# Interface substitutions in a minibinder against ADP-sugar pyrophosphatase

The starting design is a 65-residue minibinder that lays two helices across strands and adjoining loops of its target, ADP-sugar pyrophosphatase.

Target sequence: MENQEPADPSQNTKQSIISEELISEGKGVKLEKTTYMDPTGKIRTWETVKRTTRKGQSADGVAVIPVLQRTLHYGCCCLEFPAGLIDDNESPEAAALRELEEETGYKGGVAECSPAVCMDPGLTNCTTHIVTVTINGDDAENVRPKPKPGDGEFYCSAPGGQLQFTV

Starting design: QSGRIQFLQIARELLQRLQQRYQQQLASMTGEGDEREREDIQERIENIQENIDVVERQLAELQAQ

The two are predicted to dock like this:
Amino acid sequence: MENQEPADPSQNTKQSIISEELISEGKGVKLEKTTYMDPTGKIRTWETVKRTTRKGQSADGVAVIPVLQRTLHYGCCCLEFPAGLIDDNESPEAAALRELEEETGYKGGVAECSPAVCMDPGLTNCTTHIVTVTINGDDAENVRPKPKPGDGEFYCSAPGGQLQFTV
Amino acid sequence: QSGRIQFLQIARELLQRLQQRYQQQLASMTGEGDEREREDIQERIENIQENIDVVERQLAELQAQ
């Protein structure tokens, strides 16, 4: 596999890190001061938040885009996607399905997984895989249980499924 | 909020690609003996469009500052 050469070296020259100095560290994040050389050769400093939990994972976390099918509907006018950190030895796809189930109770299948992307490059080095997940409301694990009917008895179906996203 | 804009742009691209795959699948179906499947796929296309509409609304809101 071939590394891609920059098309314009002056525009593709990245900052060169000269040093990193820990300012403060909590249990899950740390604040560092980075001294770097900008593309024009000037020495500058920058403060960056980093997670302390990334080890061998391809990214720090995942964000899940649910694609609803059948009886499931969006119930919120503001969109926040299920999200969380990728555990040790966990694929981004597995993390996405786990976070979805933990936060919503629904189970789905992965449709697409993005490359790792940095969402706030001016603030943090944290990276995220963005994962689309299809959720079918007709799958047995995603509907209310229907009791097997006795003689003349029927148990009402589950109420309509509604995936709520909070502001 | 450049990170949220980038997230929403990527979300839109992923949703559009998924929708296009379903549209292509729907276009290849003849309609005989597969009406339920066509309805299911059409519903997926419509639900993805709802996601896209929400994403585009949020992008417009963030980019109007």

On binder helix 1, F7 sits among target A63, F81, M119 and I130. Binder I10, A11, L14, L15 and L18 extend this nonpolar face over target V117, I130, I65, T132 and A111, while binder R17 and R21 form salt bridges with target E112. On helix 2, D40 and E43 pair with target R70, and binder N47 and N51 hydrogen-bond to the target backbone.

All structures and binding changes described here are computed, not measured at the bench. Each mutant is compared with the baseline, the best design up to that point.

## L18K and N51P

Built from the starting design, the L18K/N51P mutant is predicted to be the weaker binder. In the baseline, L18 rests against target A111, and binder N51 hydrogen-bonds to target Y74 and the P66 backbone. The mutant cannot be placed reliably. Proline may distort helix 2 and lysine may suit a nonpolar contact poorly, but their effects are not separated. Neither is kept.

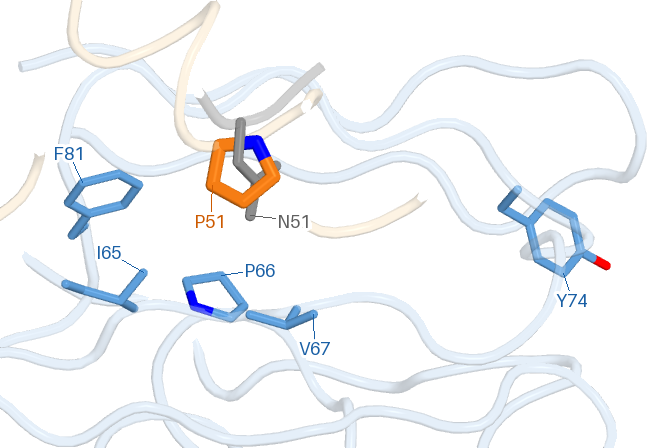
Binder N51P beside target P66, V67 and Y74, with the old side chain gray, the new one orange and target residues blue. Here and below, any dashes link polar atoms that lie close in one sampled model; some don't hold up in repeat predictions, and the text doesn't count them.

## D40Q and V54S

The D40Q/V54S pair appears neutral for predicted binding, and the baseline stands. The substitutions remove the charge that pairs with target R70 and the nonpolar side chain that meets target L79. Neither contact seems decisive at this stage, although the mutant's position on the target is uncertain.

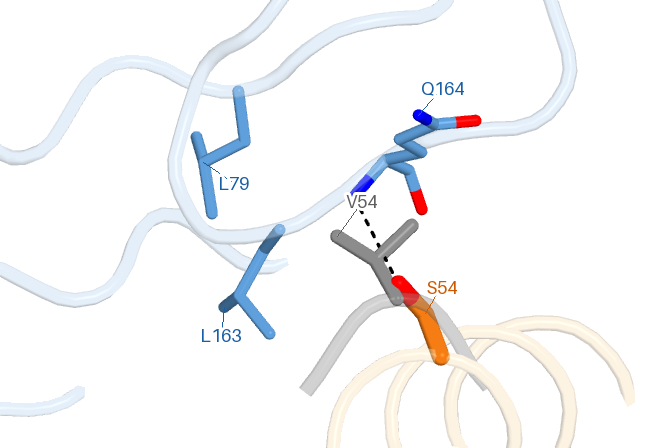
Binder V54S with target L79, L163 and Q164.

## L8F, R36K and E43D

Under L8F, R36K and E43D, modelled binding is essentially unaffected, so the mutant is set aside. Binder L8 and R36 have no consistent target partner, whereas E43 forms a salt bridge with target R70. Aspartate retains that charge on a shorter side chain, but no dependable structure shows whether the bridge survives.

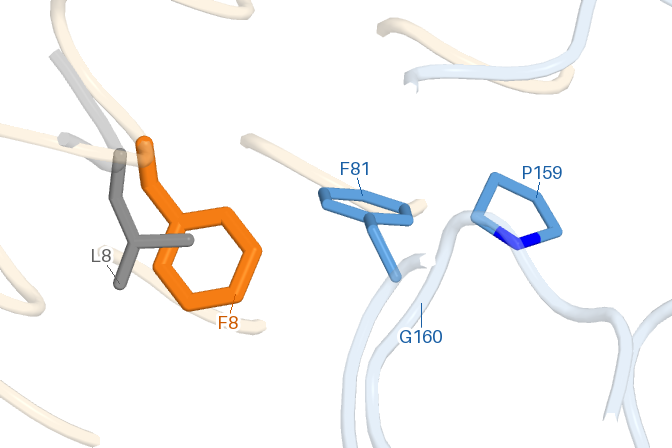
Binder L8F with target F81, P159 and G160.

## R36K and N51V

Together, R36K and N51V strengthen predicted binding and form the new baseline. Position 51 exchanges its hydrogen bonds to target P66 and Y74 for nonpolar contact with target V67 and Y74. Elsewhere, binder L14 loses contact with target T132.

Position 36 has no stable interface contact with either side chain. Valine is therefore the likelier contributor, perhaps because a compact hydrophobic group suits this patch, although it is not tested alone.

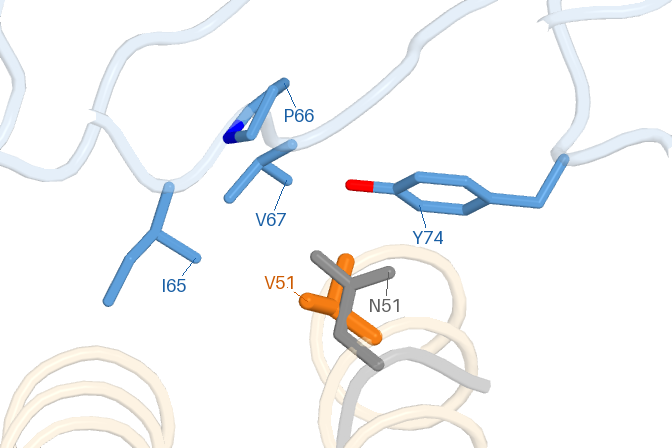
Binder N51V with target I65, P66, V67 and Y74.

## L15A, R44P and I48L

Following L15A, R44P and I48L, computed binding is reduced, and the baseline is retained. Beforehand, binder L15 lies against target I65, binder R44 grazes target Q69, and binder I48 meets target V67. The new contacts are unresolved. Alanine offers less hydrophobic surface and proline interrupts helical hydrogen bonding, so either could contribute to the loss.

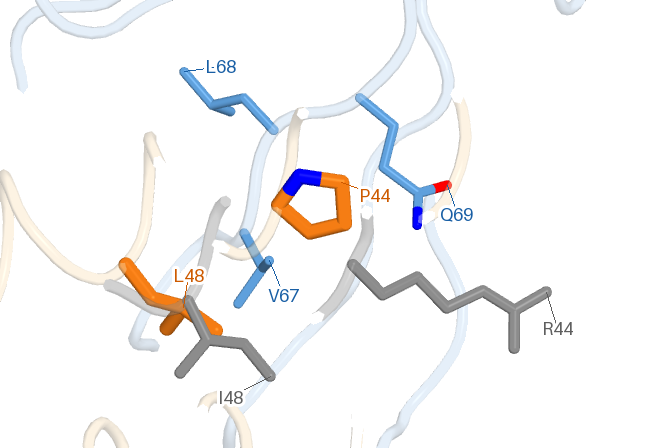
Binder R44P and I48L with target V67, L68 and Q69.

## L15F

The L15F mutant, made from the same baseline, is predicted to be a far weaker binder and is discarded. Leucine contacts target I65, whereas the phenylalanine mutant has no well-defined placement. Both side chains are hydrophobic, which suggests that the site cannot accommodate a larger, rigid ring.

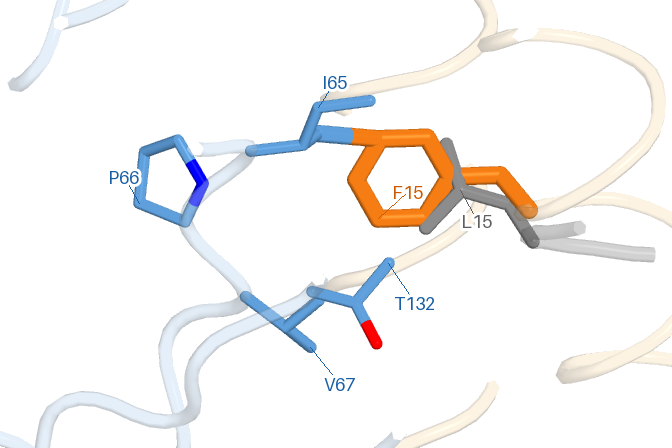
Binder L15F with target I65, P66, V67 and T132.

## L14Q, E46D and N47D

The combination of L14Q, E46D and N47D amounts to a large gain in predicted binding and becomes the baseline. Where L14 lies against target S114 and I130, glutamine contacts target E112 and I130. It also hydrogen-bonds to the backbone of target I130 and T132 and to the T132 side chain. Its amide can both donate and accept hydrogen bonds, so it plausibly satisfies polar groups on this strand that leucine cannot.

Binder D47 trades the asparagine's interactions with target L68 for contact with target Q69, while binder position 46 remains without a regular partner. The gain comes despite the loss of links from binder Q6 to target C118 and from binder D40 and E43 to target R70. Q14 is the most plausible source, but its contribution is not isolated.

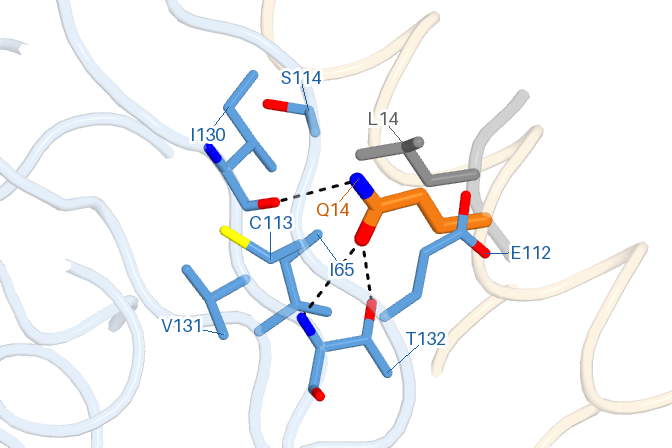
Binder L14Q with target E112, S114, I130 and T132.

## Q14L, L15V and L18S

With Q14L, L15V and L18S, modelled binding is far worse, and none is carried forward. Leucine at position 14 still touches target I130 but loses the glutamine's hydrogen bonds. The shorter V15 only brushes target I65 and T132, and binder S18 gives up the contact with target A111.

The binder also shifts. Its E50 and V51 gain contact with target Y74, while binder I10 and R17 disengage from target V117 and E112, respectively. This pattern suggests that helix 1 is less well anchored.

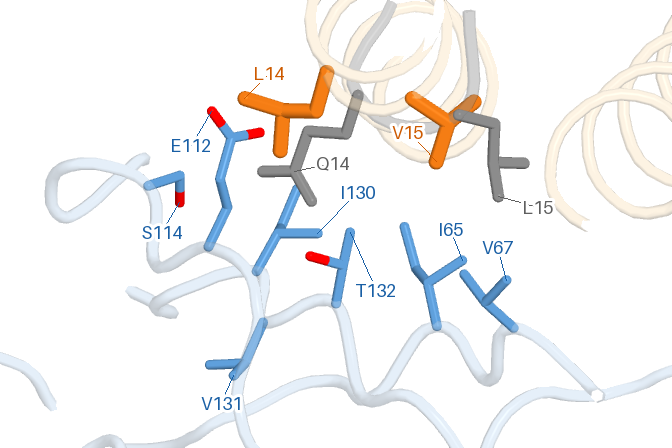
Binder Q14L and L15V with target I65, I130 and T132.

## I48A

I48A strengthens predicted binding and joins the baseline. The isoleucine by now makes only marginal contact with target V67 and Q69, and alanine just skims V67. The main changes occur elsewhere: binder Y22 gains a hydrogen bond to target Q69, and binder L18 moves from target A111 to T134. Removing bulk may let neighbouring side chains settle more favorably.

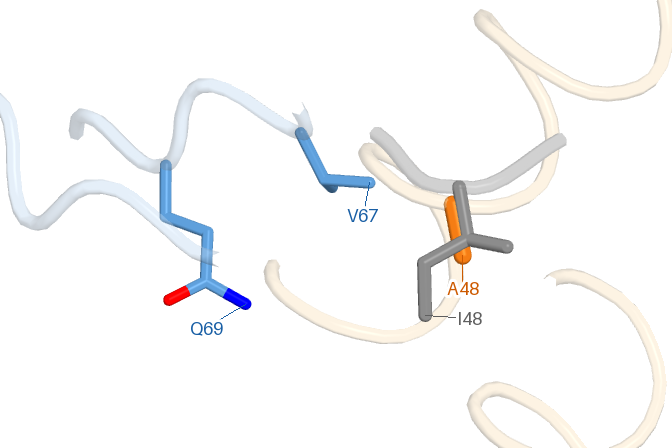
Binder I48A with target V67 and Q69.

## E13D

Following E13D, computed binding is essentially unaltered, and the baseline keeps E13. Neither side chain engages the target consistently, which fits the neutral effect of shortening the residue while preserving its charge.

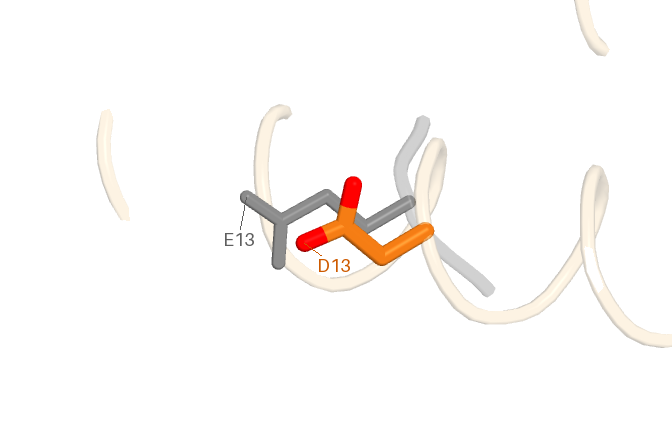
Binder E13D, with no target residue near enough to be drawn.

## F7I, L18R and D47F

The F7I/L18R/D47F mutant is expected to bind far more weakly than the baseline and is dropped. It removes the ring seated among target A63, F81, M119 and I130. It also introduces a charge at the position facing target T134 and a bulky ring at the one facing target Q69. Losing F7 is a plausible cause, but without a trustworthy model of the complex the effects cannot be apportioned.

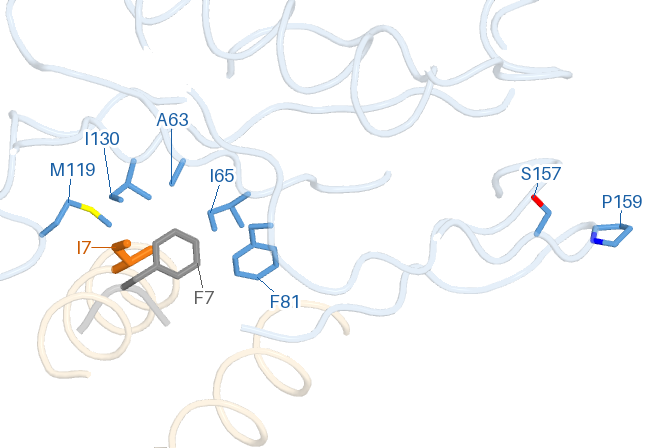
Binder F7I with target A63, I65, F81, M119 and I130.

## E35A, E43N and Q58M

Taken together, E35A, E43N and Q58M are a gain for predicted binding, and all enter the baseline. Q58 only grazes target C78 and L79, whereas methionine lies against target F81. A flexible, nonpolar side chain suits an aromatic neighbour, making this the likeliest explanation. Binder position 35 has no lasting contact before or after, and position 43 loses a marginal one with target T71.

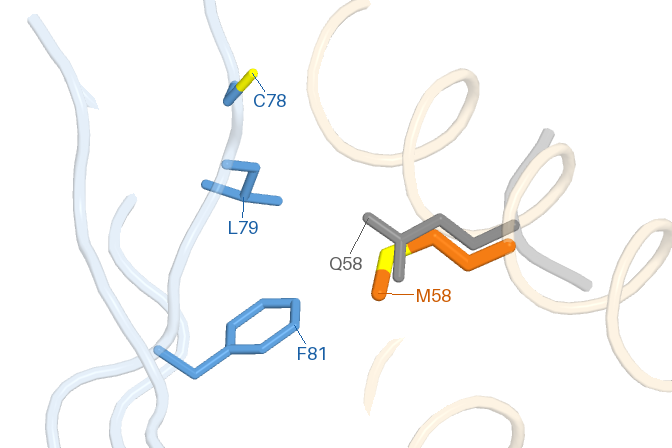
Binder Q58M with target C78, L79 and F81.

## Q23K

Q23K leaves modelled binding about the same and is not adopted. Neither glutamine nor lysine makes a persistent target contact, so the added charge apparently finds no partner.

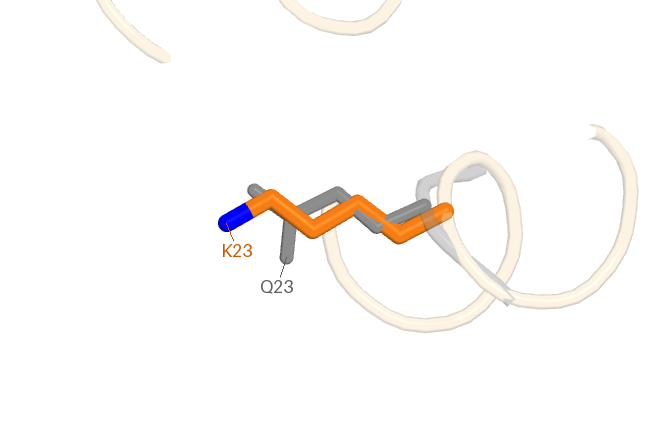
Binder Q23K, with no target residue within drawing distance.

## V55Q and M58I

After V55Q and M58I, predicted binding is sharply reduced, so the baseline holds. The shorter, branched I58 loses the methionine's contact with target F81. Binder position 55, previously without a regular partner, now brings a polar amide to the fringe of target I65 and F81. Both substitutions could worsen the match to this hydrophobic patch.

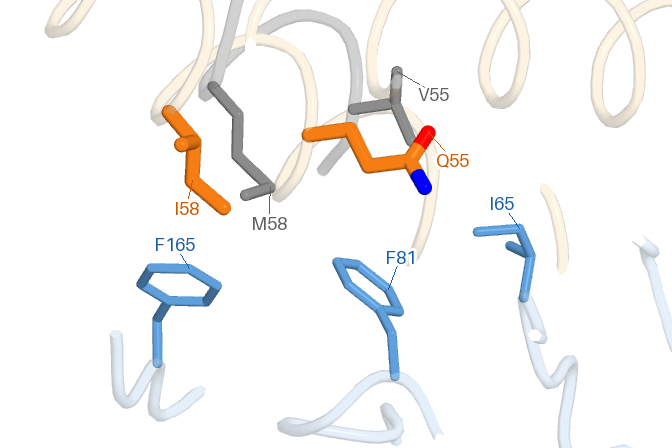
Binder M58I and V55Q with target I65, F81 and F165.

## I10T, Q14H and D47N

The I10T/Q14H/D47N mutant is computed to be much the weaker binder and is not retained. In the baseline, I10 covers target V117 and I130, binder Q14 hydrogen-bonds to target I130 and T132, and binder D47 hydrogen-bonds to target H73. No reliable arrangement emerges for the mutant. Histidine may fail to reproduce glutamine's bonding geometry, although the more polar threonine and the lost charge could also matter.

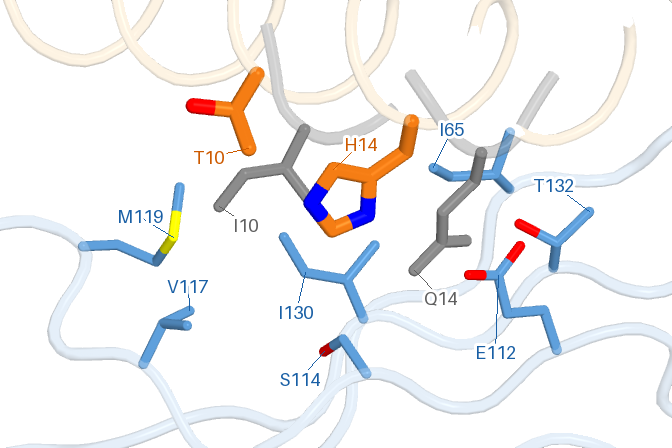
Binder Q14H and I10T with target E112, V117, I130 and T132.

## L18V and V51I

The L18V/V51I pair represents a large loss in predicted binding, leaving the baseline in place. Position 18 moves from target T134 to A111 and T132. Binder position 51 keeps target V67 but exchanges target L79 for Y74.

Binder Q14 loses its hydrogen bond to the target T132 backbone and gains one to that of S114. Binder F7 and L8 lose contact with target I65 and F81, respectively, and new links from binder R21 to target A111 and E112 apparently do not compensate. Small changes in side-chain size thus seem to disturb the fit well beyond their own sites.

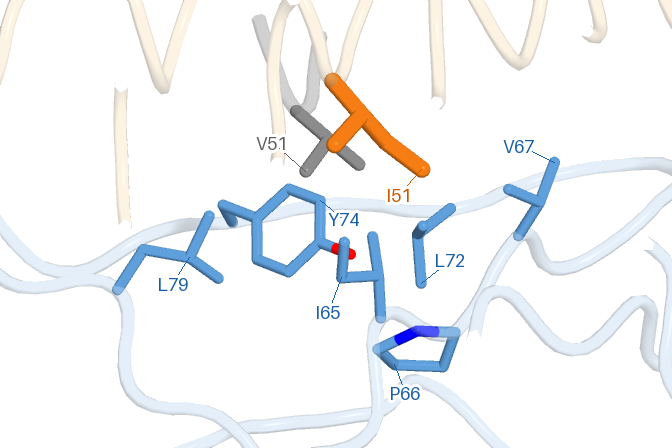
Binder V51I with target V67, Y74 and L79.

## Final design

The best design overall carries L14Q, E35A, R36K, E43N, E46D, N47D, I48A, N51V and Q58M. It is predicted to bind far better than the starting design, and its interface is modelled with confidence.

Final sequence: QSGRIQFLQIAREQLQRLQQRYQQQLASMTGEGDAKEREDIQNRIDDAQEVIDVVERMLAELQAQ

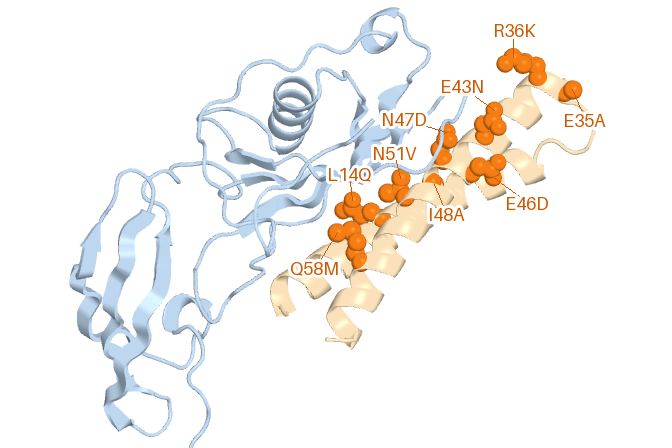
The final complex, with the target pale blue, the binder pale orange and side chains that differ from the start as orange spheres.

## What the target favors

The predictions favor a hydrophobic helix 1 face with a precisely placed polar residue. Aromatic F7 sits among target A63, I65, F81, M119 and I130, supported by aliphatic binder residues at positions 8, 10, 11, 15 and 18. Glutamine at 14 hydrogen-bonds to target I130 and T132, and binder R17 pairs with target E112.

On helix 2, they favor a small residue at 48, valines at 51 and 54 against the target V67/L79 patch, and methionine at 58 reaching target F81. Binder Y22 and D47 supply hydrogen bonds to target Q69 and H73, respectively. Of the retained substitutions, only I48A is shown to help on its own.

The clearest thing to avoid is phenylalanine at binder position 15. On the less direct evidence of combined substitutions, the predictions also disfavor prolines in helix 2, smaller residues at 15, isoleucine at 51, and the tested replacements of binder F7, Q14, L18 and M58.